# Shaping an antibody against RidA

Our target is RidA, a bacterial enamine deaminase. The site is a helical surface and its bordering loops, where charged side chains sit beside hydrophobic patches.

Here is the target: MPVIKHNPKELFPQYRCYSHAMEIRGDSRMLVISGLNGYLADGKTMPESFEEQAEVIWTHIQTLLRSAGMDLHNLVSVRTYLADPSYDEANVRTRVKVLGTHEPTLTVVCCRLLDPKWKLEVEAVAAT

And here is our starting antibody Fv: VH: EVQLVQSGAEVKKPGASVKVSCKASGYISVIAPFYWVRQAPGQGLEWIGEINPLLLAANFNEKFKSRATLTVDTSTSTAYLELSSLRSEDTAVYYCARGYFMSYWGQGTLVTVSS VL: DIQMTQSPSSLSASVGDRVTITCKASQNVYSLVAWFQQKPGKAPKGLIRSASILESGVPSRFSGSGSGTDFTLTISSLQPEDFATYYCQQGFGSSATFGQGTKVEIK

Structure prediction before any mutation:
Amino acid sequence: MPVIKHNPKELFPQYRCYSHAMEIRGDSRMLVISGLNGYLADGKTMPESFEEQAEVIWTHIQTLLRSAGMDLHNLVSVRTYLADPSYDEANVRTRVKVLGTHEPTLTVVCCRLLDPKWKLEVEAVAAT
Amino acid sequence: EVQLVQSGAEVKKPGASVKVSCKASGYISVIAPFYWVRQAPGQGLEWIGEINPLLLAANFNEKFKSRATLTVDTSTSTAYLELSSLRSEDTAVYYCARGYFMSYWGQGTLVTVSS
Amino acid sequence: DIQMTQSPSSLSASVGDRVTITCKASQNVYSLVAWFQQKPGKAPKGLIRSASILESGVPSRFSGSGSGTDFTLTISSLQPEDFATYYCQQGFGSSATFGQGTKVEIK
Repeated sequence: MPVIKHNPKELFPQYRCYSHAMEIRGDSRMLVISGLNGYLADGKTMPESFEEQAEVIWTHIQTLLRSAGMDLHNLVSVRTYLADPSYDEANVRTRVKVLGTHEPTLTVVCCRLLDPKWKLEVEAVAAT
Repeated sequence: EVQLVQSGAEVKKPGASVKVSCKASGYISVIAPFYWVRQAPGQGLEWIGEINPLLLAANFNEKFKSRATLTVDTSTSTAYLELSSLRSEDTAVYYCARGYFMSYWGQGTLVTVSS
Repeated sequence: DIQMTQSPSSLSASVGDRVTITCKASQNVYSLVAWFQQKPGKAPKGLIRSASILESGVPSRFSGSGSGTDFTLTISSLQPEDFATYYCQQGFGSSATFGQGTKVEIK
């Protein structure tokens, strides 16, 4: 396996489904995914709700993974930028439904996104 | 738990169209398309196409591209396959499937095309 | 279109035998191959995803291997319930084509 989880007991325990670190070894293929917003394939239409925007983003991530010969278990890093802290509960529900038992490294923060209609943005890295 | 329930058997004449439904219940994954696969009597599995339920984008096996239409009603979590200009060779069991690697399958819908 | 060529088309085996089924893709599909089992009158059942990952509830006597264009399904010790037809399926890019199937029959 080219990707190894590192969760030393000396660190604090995870309170959500994630890994503290993932090591990518020597001859791995990496896919670096740009920050995605909840635009449909036309690049113009965006669902209004947080849940729909998040679901669109994860669909795009899966499409990108599939185009690179990867799938969701190859994700090593997921970074989520929320427009408001109140979205975090829905963010976690969506991510858990998508990833199941897979535990990539995670960052979730709030910040002002470039467009007021954007409720989140997600970037990711995958490796195999 | 995901369940896929398909519409009942159909008998059609050549030249007609058929519309098969597939209702998903339980967890609805937005990252996995609905797949459509058929199996003629005594034959193997044949991929027809797939549709992403959120983006409503479809991909088709070239063999079916001109005759197949895939749609999804997200309000009822129901996918539809419509196959037009039916021929006797279209007699088959039509399956819907879902999941990243088609992990969930419907029970199948027998479509018989005969004169 | 990506073609999946499966071999053999059929085989006869006895309970306890090691069974090997192969599948060759017409182009690189990385590890995006699944294996299915189908019994008469039933919907297919997923066995293996991503070339080598067992689906939940699948006995450990089933294993998958390969990457790129060449893939193998192995049953280490055939059981009476394993007499069925087996299909490989690639899921790379925007298509999901199947191999022709391999019927495993009792000898």

Residues are numbered sequentially along each chain, without an antibody numbering scheme. All the complexes are computer models, and all the outcomes are predictions rather than measurements.

At the outset, target R66 forms a salt bridge with heavy-chain E50 and hydrogen bonds with the backbone of light-chain G91, G93 and S95. Light-chain S50 bonds to target D71, while the heavy-chain loops cover the helix around target T59.

## 1. Heavy-chain N52S, light-chain F92S

This pair ranks far worse than the start. Heavy-chain N52 originally grazes target T59, and light-chain F92 rests on target G69. Losing an aromatic ring against a glycine may matter, but the variant cannot be placed reliably enough to tell.

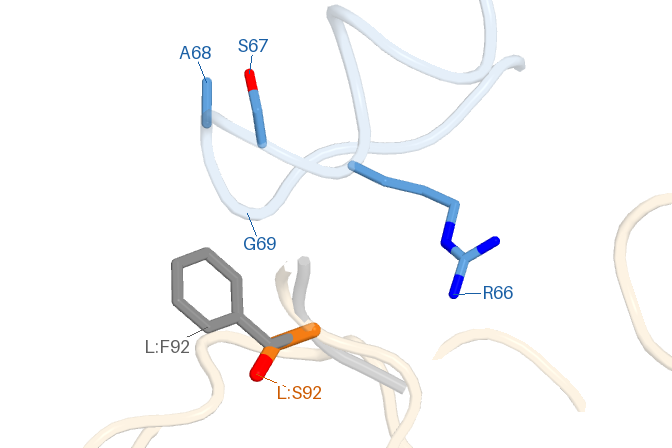
Light-chain F92S near target R66 and G69, with the old side chain gray, the new one orange and target residues blue. In every panel, a dashed line is a polar contact in that particular model; a bond that most other predictions lack is treated as absent in the text.

## 2. Light-chain G93Y/S94I

Predicted binding is weaker than for the start. In CDR-L3, G93 bonds to target R66 through its backbone, with S94 just brushing that arginine. Bulky replacements could disturb the loop, although their pose is uncertain.

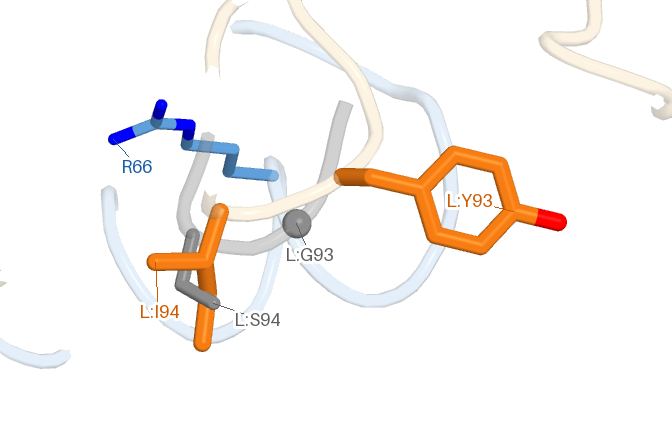
Light-chain G93Y/S94I beside target R66, laid onto the earlier pose.

## 3. Heavy-chain A32S, light-chain G93D

This step also ranks worse. Heavy-chain A32 only skims target Q62. We might expect a light-chain aspartate to attract target R66, but no dependable pose emerges. Perhaps glycine's backbone freedom is worth more than the charge.

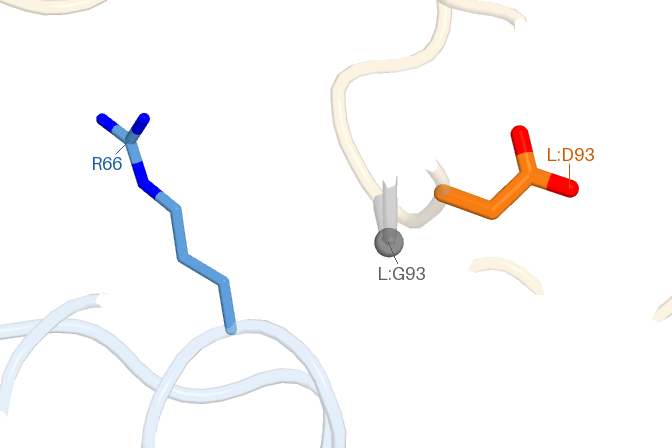
Light-chain G93D beside target R66.

## 4. Heavy-chain A32S/P33F/L55F, light-chain Y30E

Together these swaps are predicted to be very damaging. Beforehand, heavy-chain L55 lies against target L40, T59 and H60, and light-chain Y30 against target R29 and G69; the other positions make little contact. With no trustworthy new pose, we cannot assign blame.

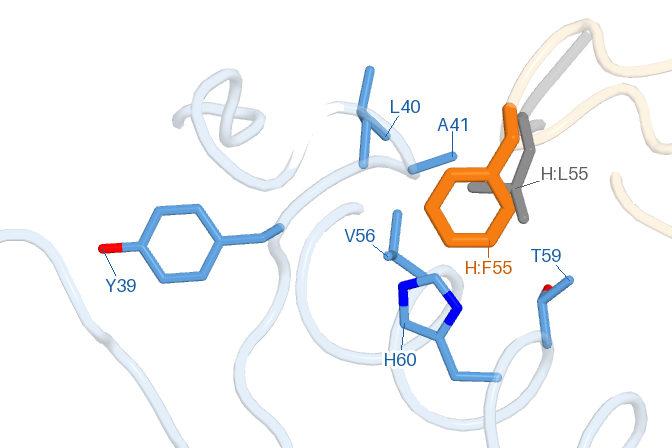
Heavy-chain L55F near target L40, T59 and H60, laid onto the earlier pose.

## 5. Heavy-chain I28T/Y100W

These swaps are predicted to be tolerated, ranking about level with the start. In CDR-H3, tryptophan keeps tyrosine's contact with target Q62 and trades target D71 for L72, suggesting room for a larger ring. Heavy-chain T28 just reaches target K97. The start remains the running best.

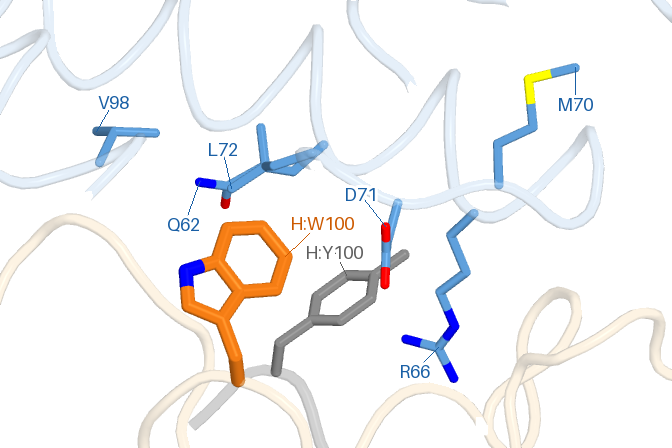
Heavy-chain Y100W among target Q62, D71 and L72.

## 6. Heavy-chain I31L/P53K/L54T, light-chain L32R

Here we get a better predicted binder. Light-chain L32 offers only packing, whereas arginine adds a salt bridge to target D71 and a hydrogen bond to the backbone of target M70. These plausibly outweigh repulsion from nearby target R66.

Heavy-chain L31 keeps target W58 and V98 while exchanging Q62 and L72 for E55 and T59. Heavy-chain T54 keeps target V56 and trades E55 for T59, and heavy-chain K53 makes no lasting contact. No swap earns sole credit, and all four enter the running best.

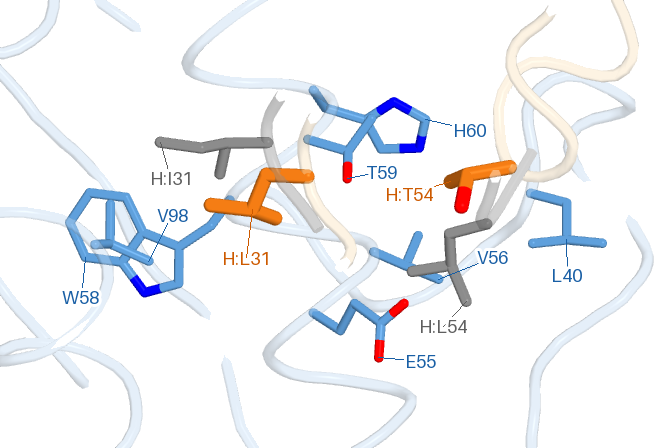
Heavy-chain I31L/L54T against target E55, V56, W58 and T59.

## 7. Light-chain I53Y/G91N

Predicted binding is stronger again, and both swaps carry forward. Light-chain Y53 meets target H73 as isoleucine does, and light-chain N91 preserves the backbone bond to target R66. Elsewhere, heavy-chain Y27 gains a hydrogen bond to target K97. An aromatic ring may suit histidine, but the contacts do not clearly explain the gain.

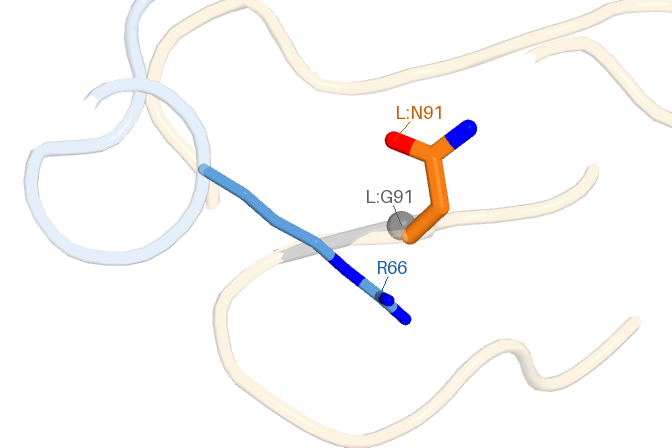
Light-chain G91N beside target R66.

## 8. Heavy-chain T54F/Y100H, light-chain R49H/G93D

This combination ranks far worse than the running best. Heavy-chain F54 picks up target L40 and E55, and heavy-chain H100 bonds to target Q62 and D71, but both positions let go of target T59. Light-chain H49 loses a faint touch on target H73.

Meanwhile, light-chain D93 loses the backbone-to-backbone bond with target R66, and light-chain S95 loses its bond too. The new contacts apparently cannot make up for those lost.

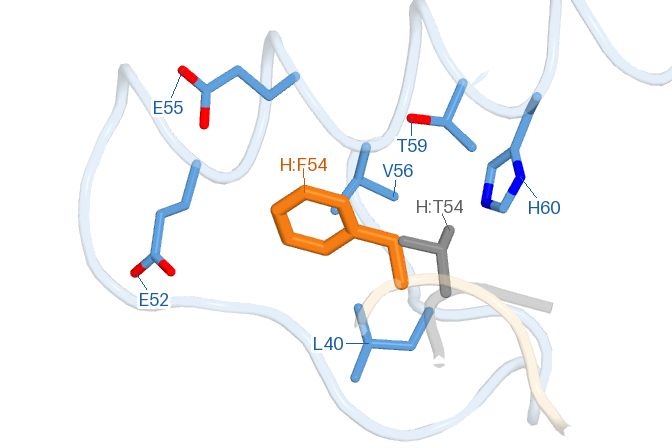
Heavy-chain T54F near target L40, E55, V56 and T59.

## 9. Heavy-chain E50D/L56I/Y100N, light-chain Y53S

By the model, this variant is less likely to bind. Heavy-chain D50 retains the salt bridge to target R66, but light-chain S53 no longer reaches target H73. Heavy-chain I56 leaves target D42 for the helix, and heavy-chain N100 bonds to target Q62 instead of T59. A backbone bond from heavy-chain T54 to target A41 also disappears, so a looser hold on the target's loops may be responsible.

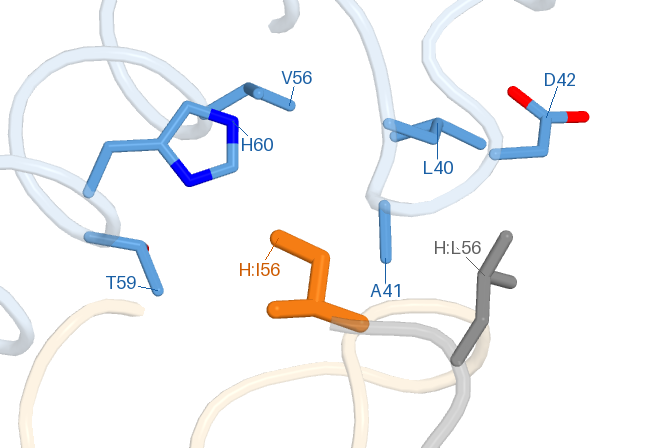
Heavy-chain L56I with target D42, V56, T59 and H60.

## 10. Heavy-chain S29D/Y100F, light-chain F92L/G93A

Predicted binding is much weaker. Lacking tyrosine's hydroxyl, heavy-chain F100 loses the hydrogen bond to target T59. Heavy-chain D29 gives up a slight contact with target E55, possibly through repulsion, and light-chain L92 only grazes target G69. Light-chain A93 keeps its bonds to target R66, so those alone seem insufficient.

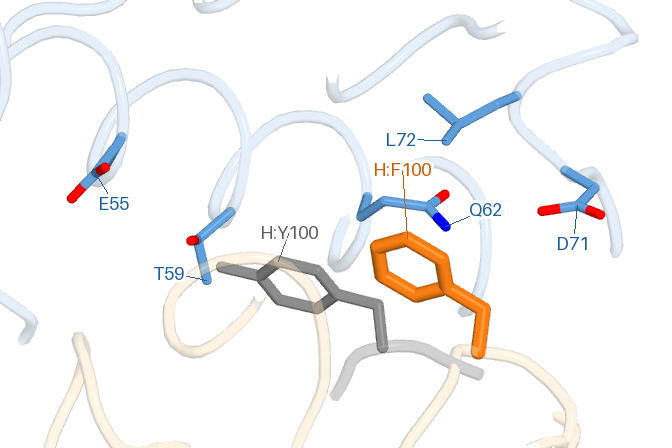
Heavy-chain Y100F near target T59 and Q62.

## 11. Heavy-chain L55E/F101W, light-chain R32G/G93L

We get a far poorer predicted binder, with no reliable pose. Both heavy-chain positions touch the target only lightly in the running best. Light-chain R32G removes the side chain that pairs with target D71, a plausible cost that we cannot separate from the other swaps.

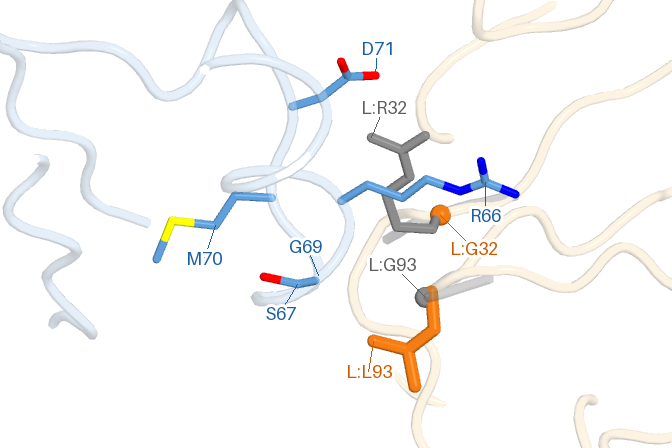
Light-chain R32G/G93L near target R66 and D71, laid onto the earlier pose.

## 12. Light-chain R32T/G93W

This pair ranks worse. Light-chain W93 keeps the backbone bonds to target R66 and adds packing against target S67, so bulk here need not break those bonds. Light-chain T32 retains target G69 but loses R66, M70 and D71, which makes the shorter side chain the likelier cause.

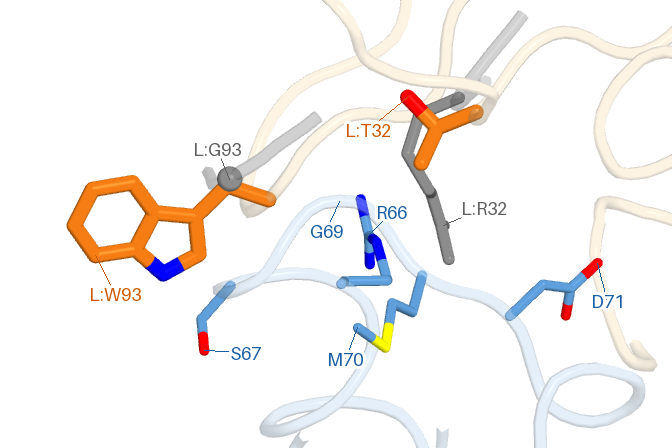
Light-chain R32T/G93W with target R66, S67, G69 and D71.

## 13. Heavy-chain I28T/G99Y

This step is predicted to be advantageous and becomes the running best. Neither original residue has a steady target contact; afterward, heavy-chain T28 still has none, and Y99 merely brushes target E55.

The effect may be indirect: heavy-chain A32 gains a backbone bond to target E55, heavy-chain L31 meets target E52, and heavy-chain T54 meets target H60. Since I28T also appears in the neutral step 5, we might suspect the tyrosine, but it is never tested alone.

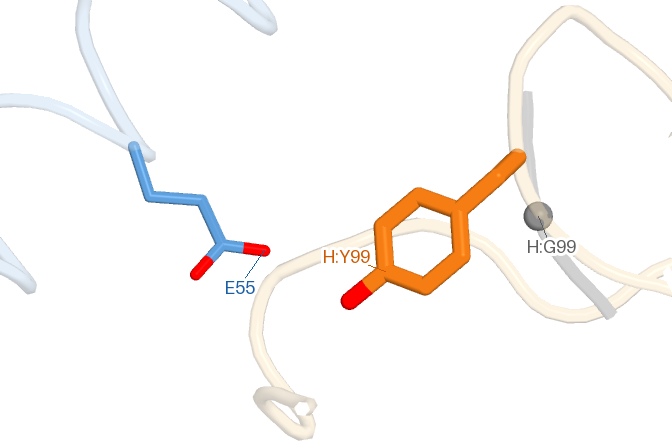
Heavy-chain G99Y beside target E55.

## 14. Heavy-chain N52E/K53R, light-chain S50T/N91D

The variant ranks far worse, and its pose shifts. Light-chain T50 gives up serine's hydrogen bond to target D71 and rests on target H73, while light-chain D91 keeps its backbone bond. Heavy-chain E52 settles against target T59, and heavy-chain R53 makes no steady contact. Heavy-chain S29 and A32 lose their bonds to target E55, so the cost may be spread across both chains.

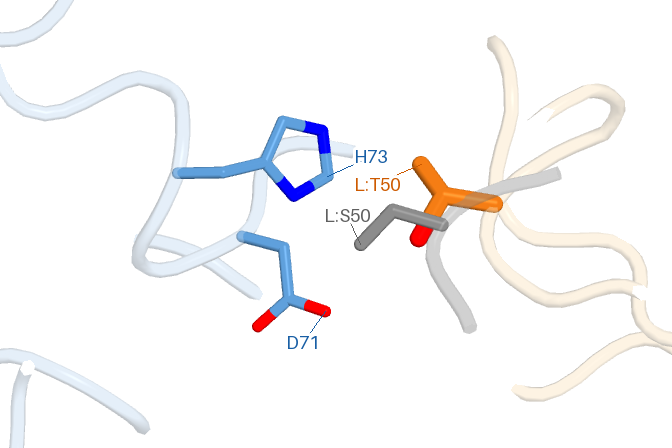
Light-chain S50T near target D71 and H73.

## 15. Heavy-chain T54L, light-chain R32L

Restoring these starting leucines is predicted to be very damaging. Both still pack against the target. However, heavy-chain L54 loses the backbone bond to target A41, and light-chain L32 loses the salt bridge to target D71 and the hydrogen bond to M70. Hydrophobic contact seems a poor substitute for these polar links.

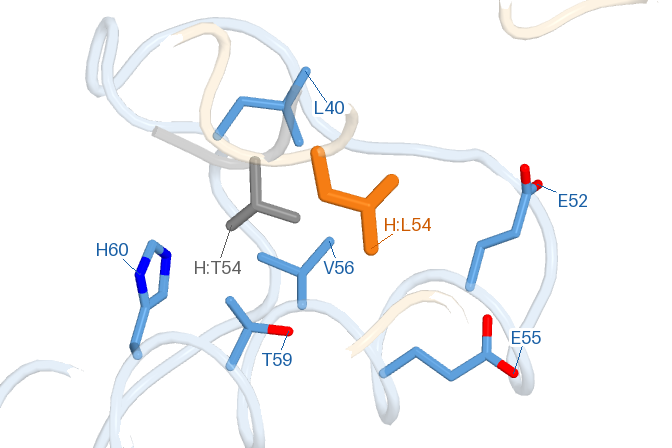
Heavy-chain T54L among target L40, V56, T59 and H60.

## 16. Heavy-chain L31I/K53S/T54I, light-chain R32L

Predicted binding is weaker than for the running best. In a shifted pose, heavy-chain I31 leaves target E52 and E55 for W58, T59 and V98, and heavy-chain S53 sits clear of the target. Heavy-chain I54 lacks the bond to target A41, and light-chain L32 again lacks the salt bridge. This fits our reading of step 15.

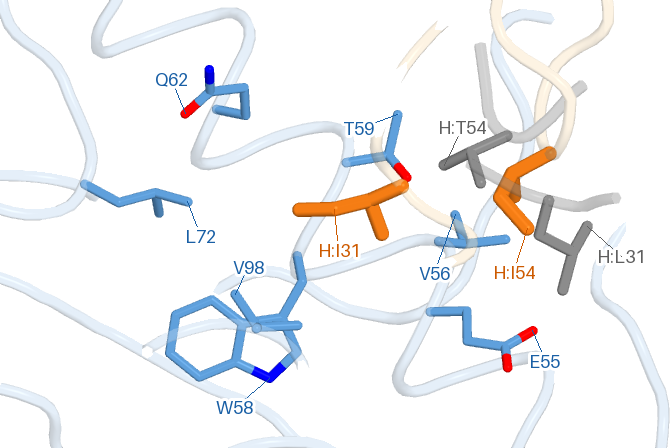
Heavy-chain L31I/T54I near target E55, V56, W58 and V98, with the old binder laid onto the new pose.

## 17. Heavy-chain L55K, light-chain R49H

By the model, this design is far less likely to bind. Heavy-chain L55 now nestles against target E10, L11 and A41, and lysine loses all of that packing. Light-chain position 49 grazes target D71 either way, which points toward the lost leucine without proving it.

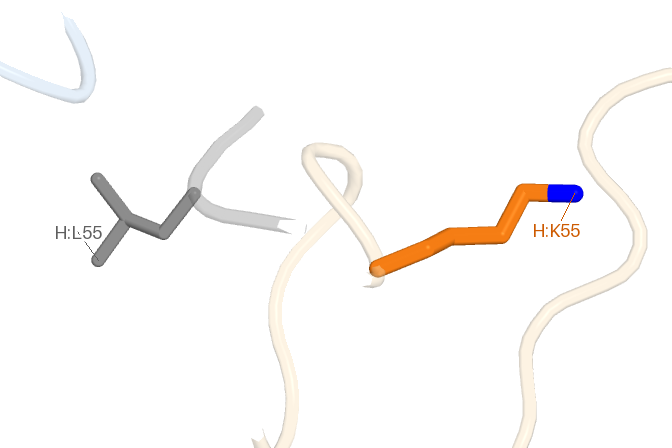
Heavy-chain L55K, with the old binder laid onto the new pose and no target residue close enough to draw.

## What this target wants

The overall best comes from step 13 and ranks far better than the start, with a confidently predicted interface. It carries heavy-chain I28T/I31L/P53K/L54T/G99Y and light-chain L32R/I53Y/G91N.

Here is its sequence: VH: EVQLVQSGAEVKKPGASVKVSCKASGYTSVLAPFYWVRQAPGQGLEWIGEINKTLLAANFNEKFKSRATLTVDTSTSTAYLELSSLRSEDTAVYYCARYYFMSYWGQGTLVTVSS VL: DIQMTQSPSSLSASVGDRVTITCKASQNVYSRVAWFQQKPGKAPKGLIRSASYLESGVPSRFSGSGSGTDFTLTISSLQPEDFATYYCQQNFGSSATFGQGTKVEIK

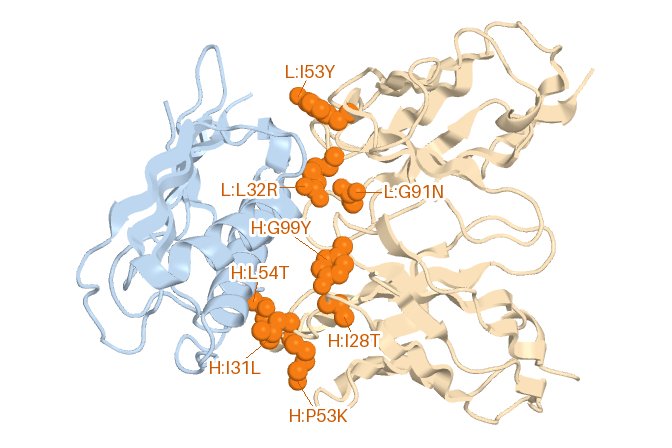
The whole final complex, with the target pale blue, the binder pale orange and side chains that differ from the start as orange spheres.

So what do the predictions favor? First, they favor surrounding target R66 with an acid at heavy-chain 50 and the backbone of light-chain 91, 93 and 95. Next, they favor meeting target D71 with the long, positive light-chain R32 and the small hydroxyl of light-chain S50. Aromatic rings flank this center, with light-chain Y30 and F92 on target G69 and light-chain Y53 on target H73.

On the heavy-chain side, they favor a compact threonine at 54, bonded through its backbone to target A41, and leucines at 55 and 56 against the target's loops. CDR-H1 engages target E55, perhaps helped by heavy-chain Y99. Heavy-chain 100 seems to suit a large ring that can donate a hydrogen bond; its tyrosine ends up bonded to the backbone of target K97 and V98.

The predictions disfavor replacing light-chain G93 or R32, placing a larger hydrophobic residue at heavy-chain 54, or putting a charge at heavy-chain 55. Every step combines swaps, so each of these preferences remains an inference.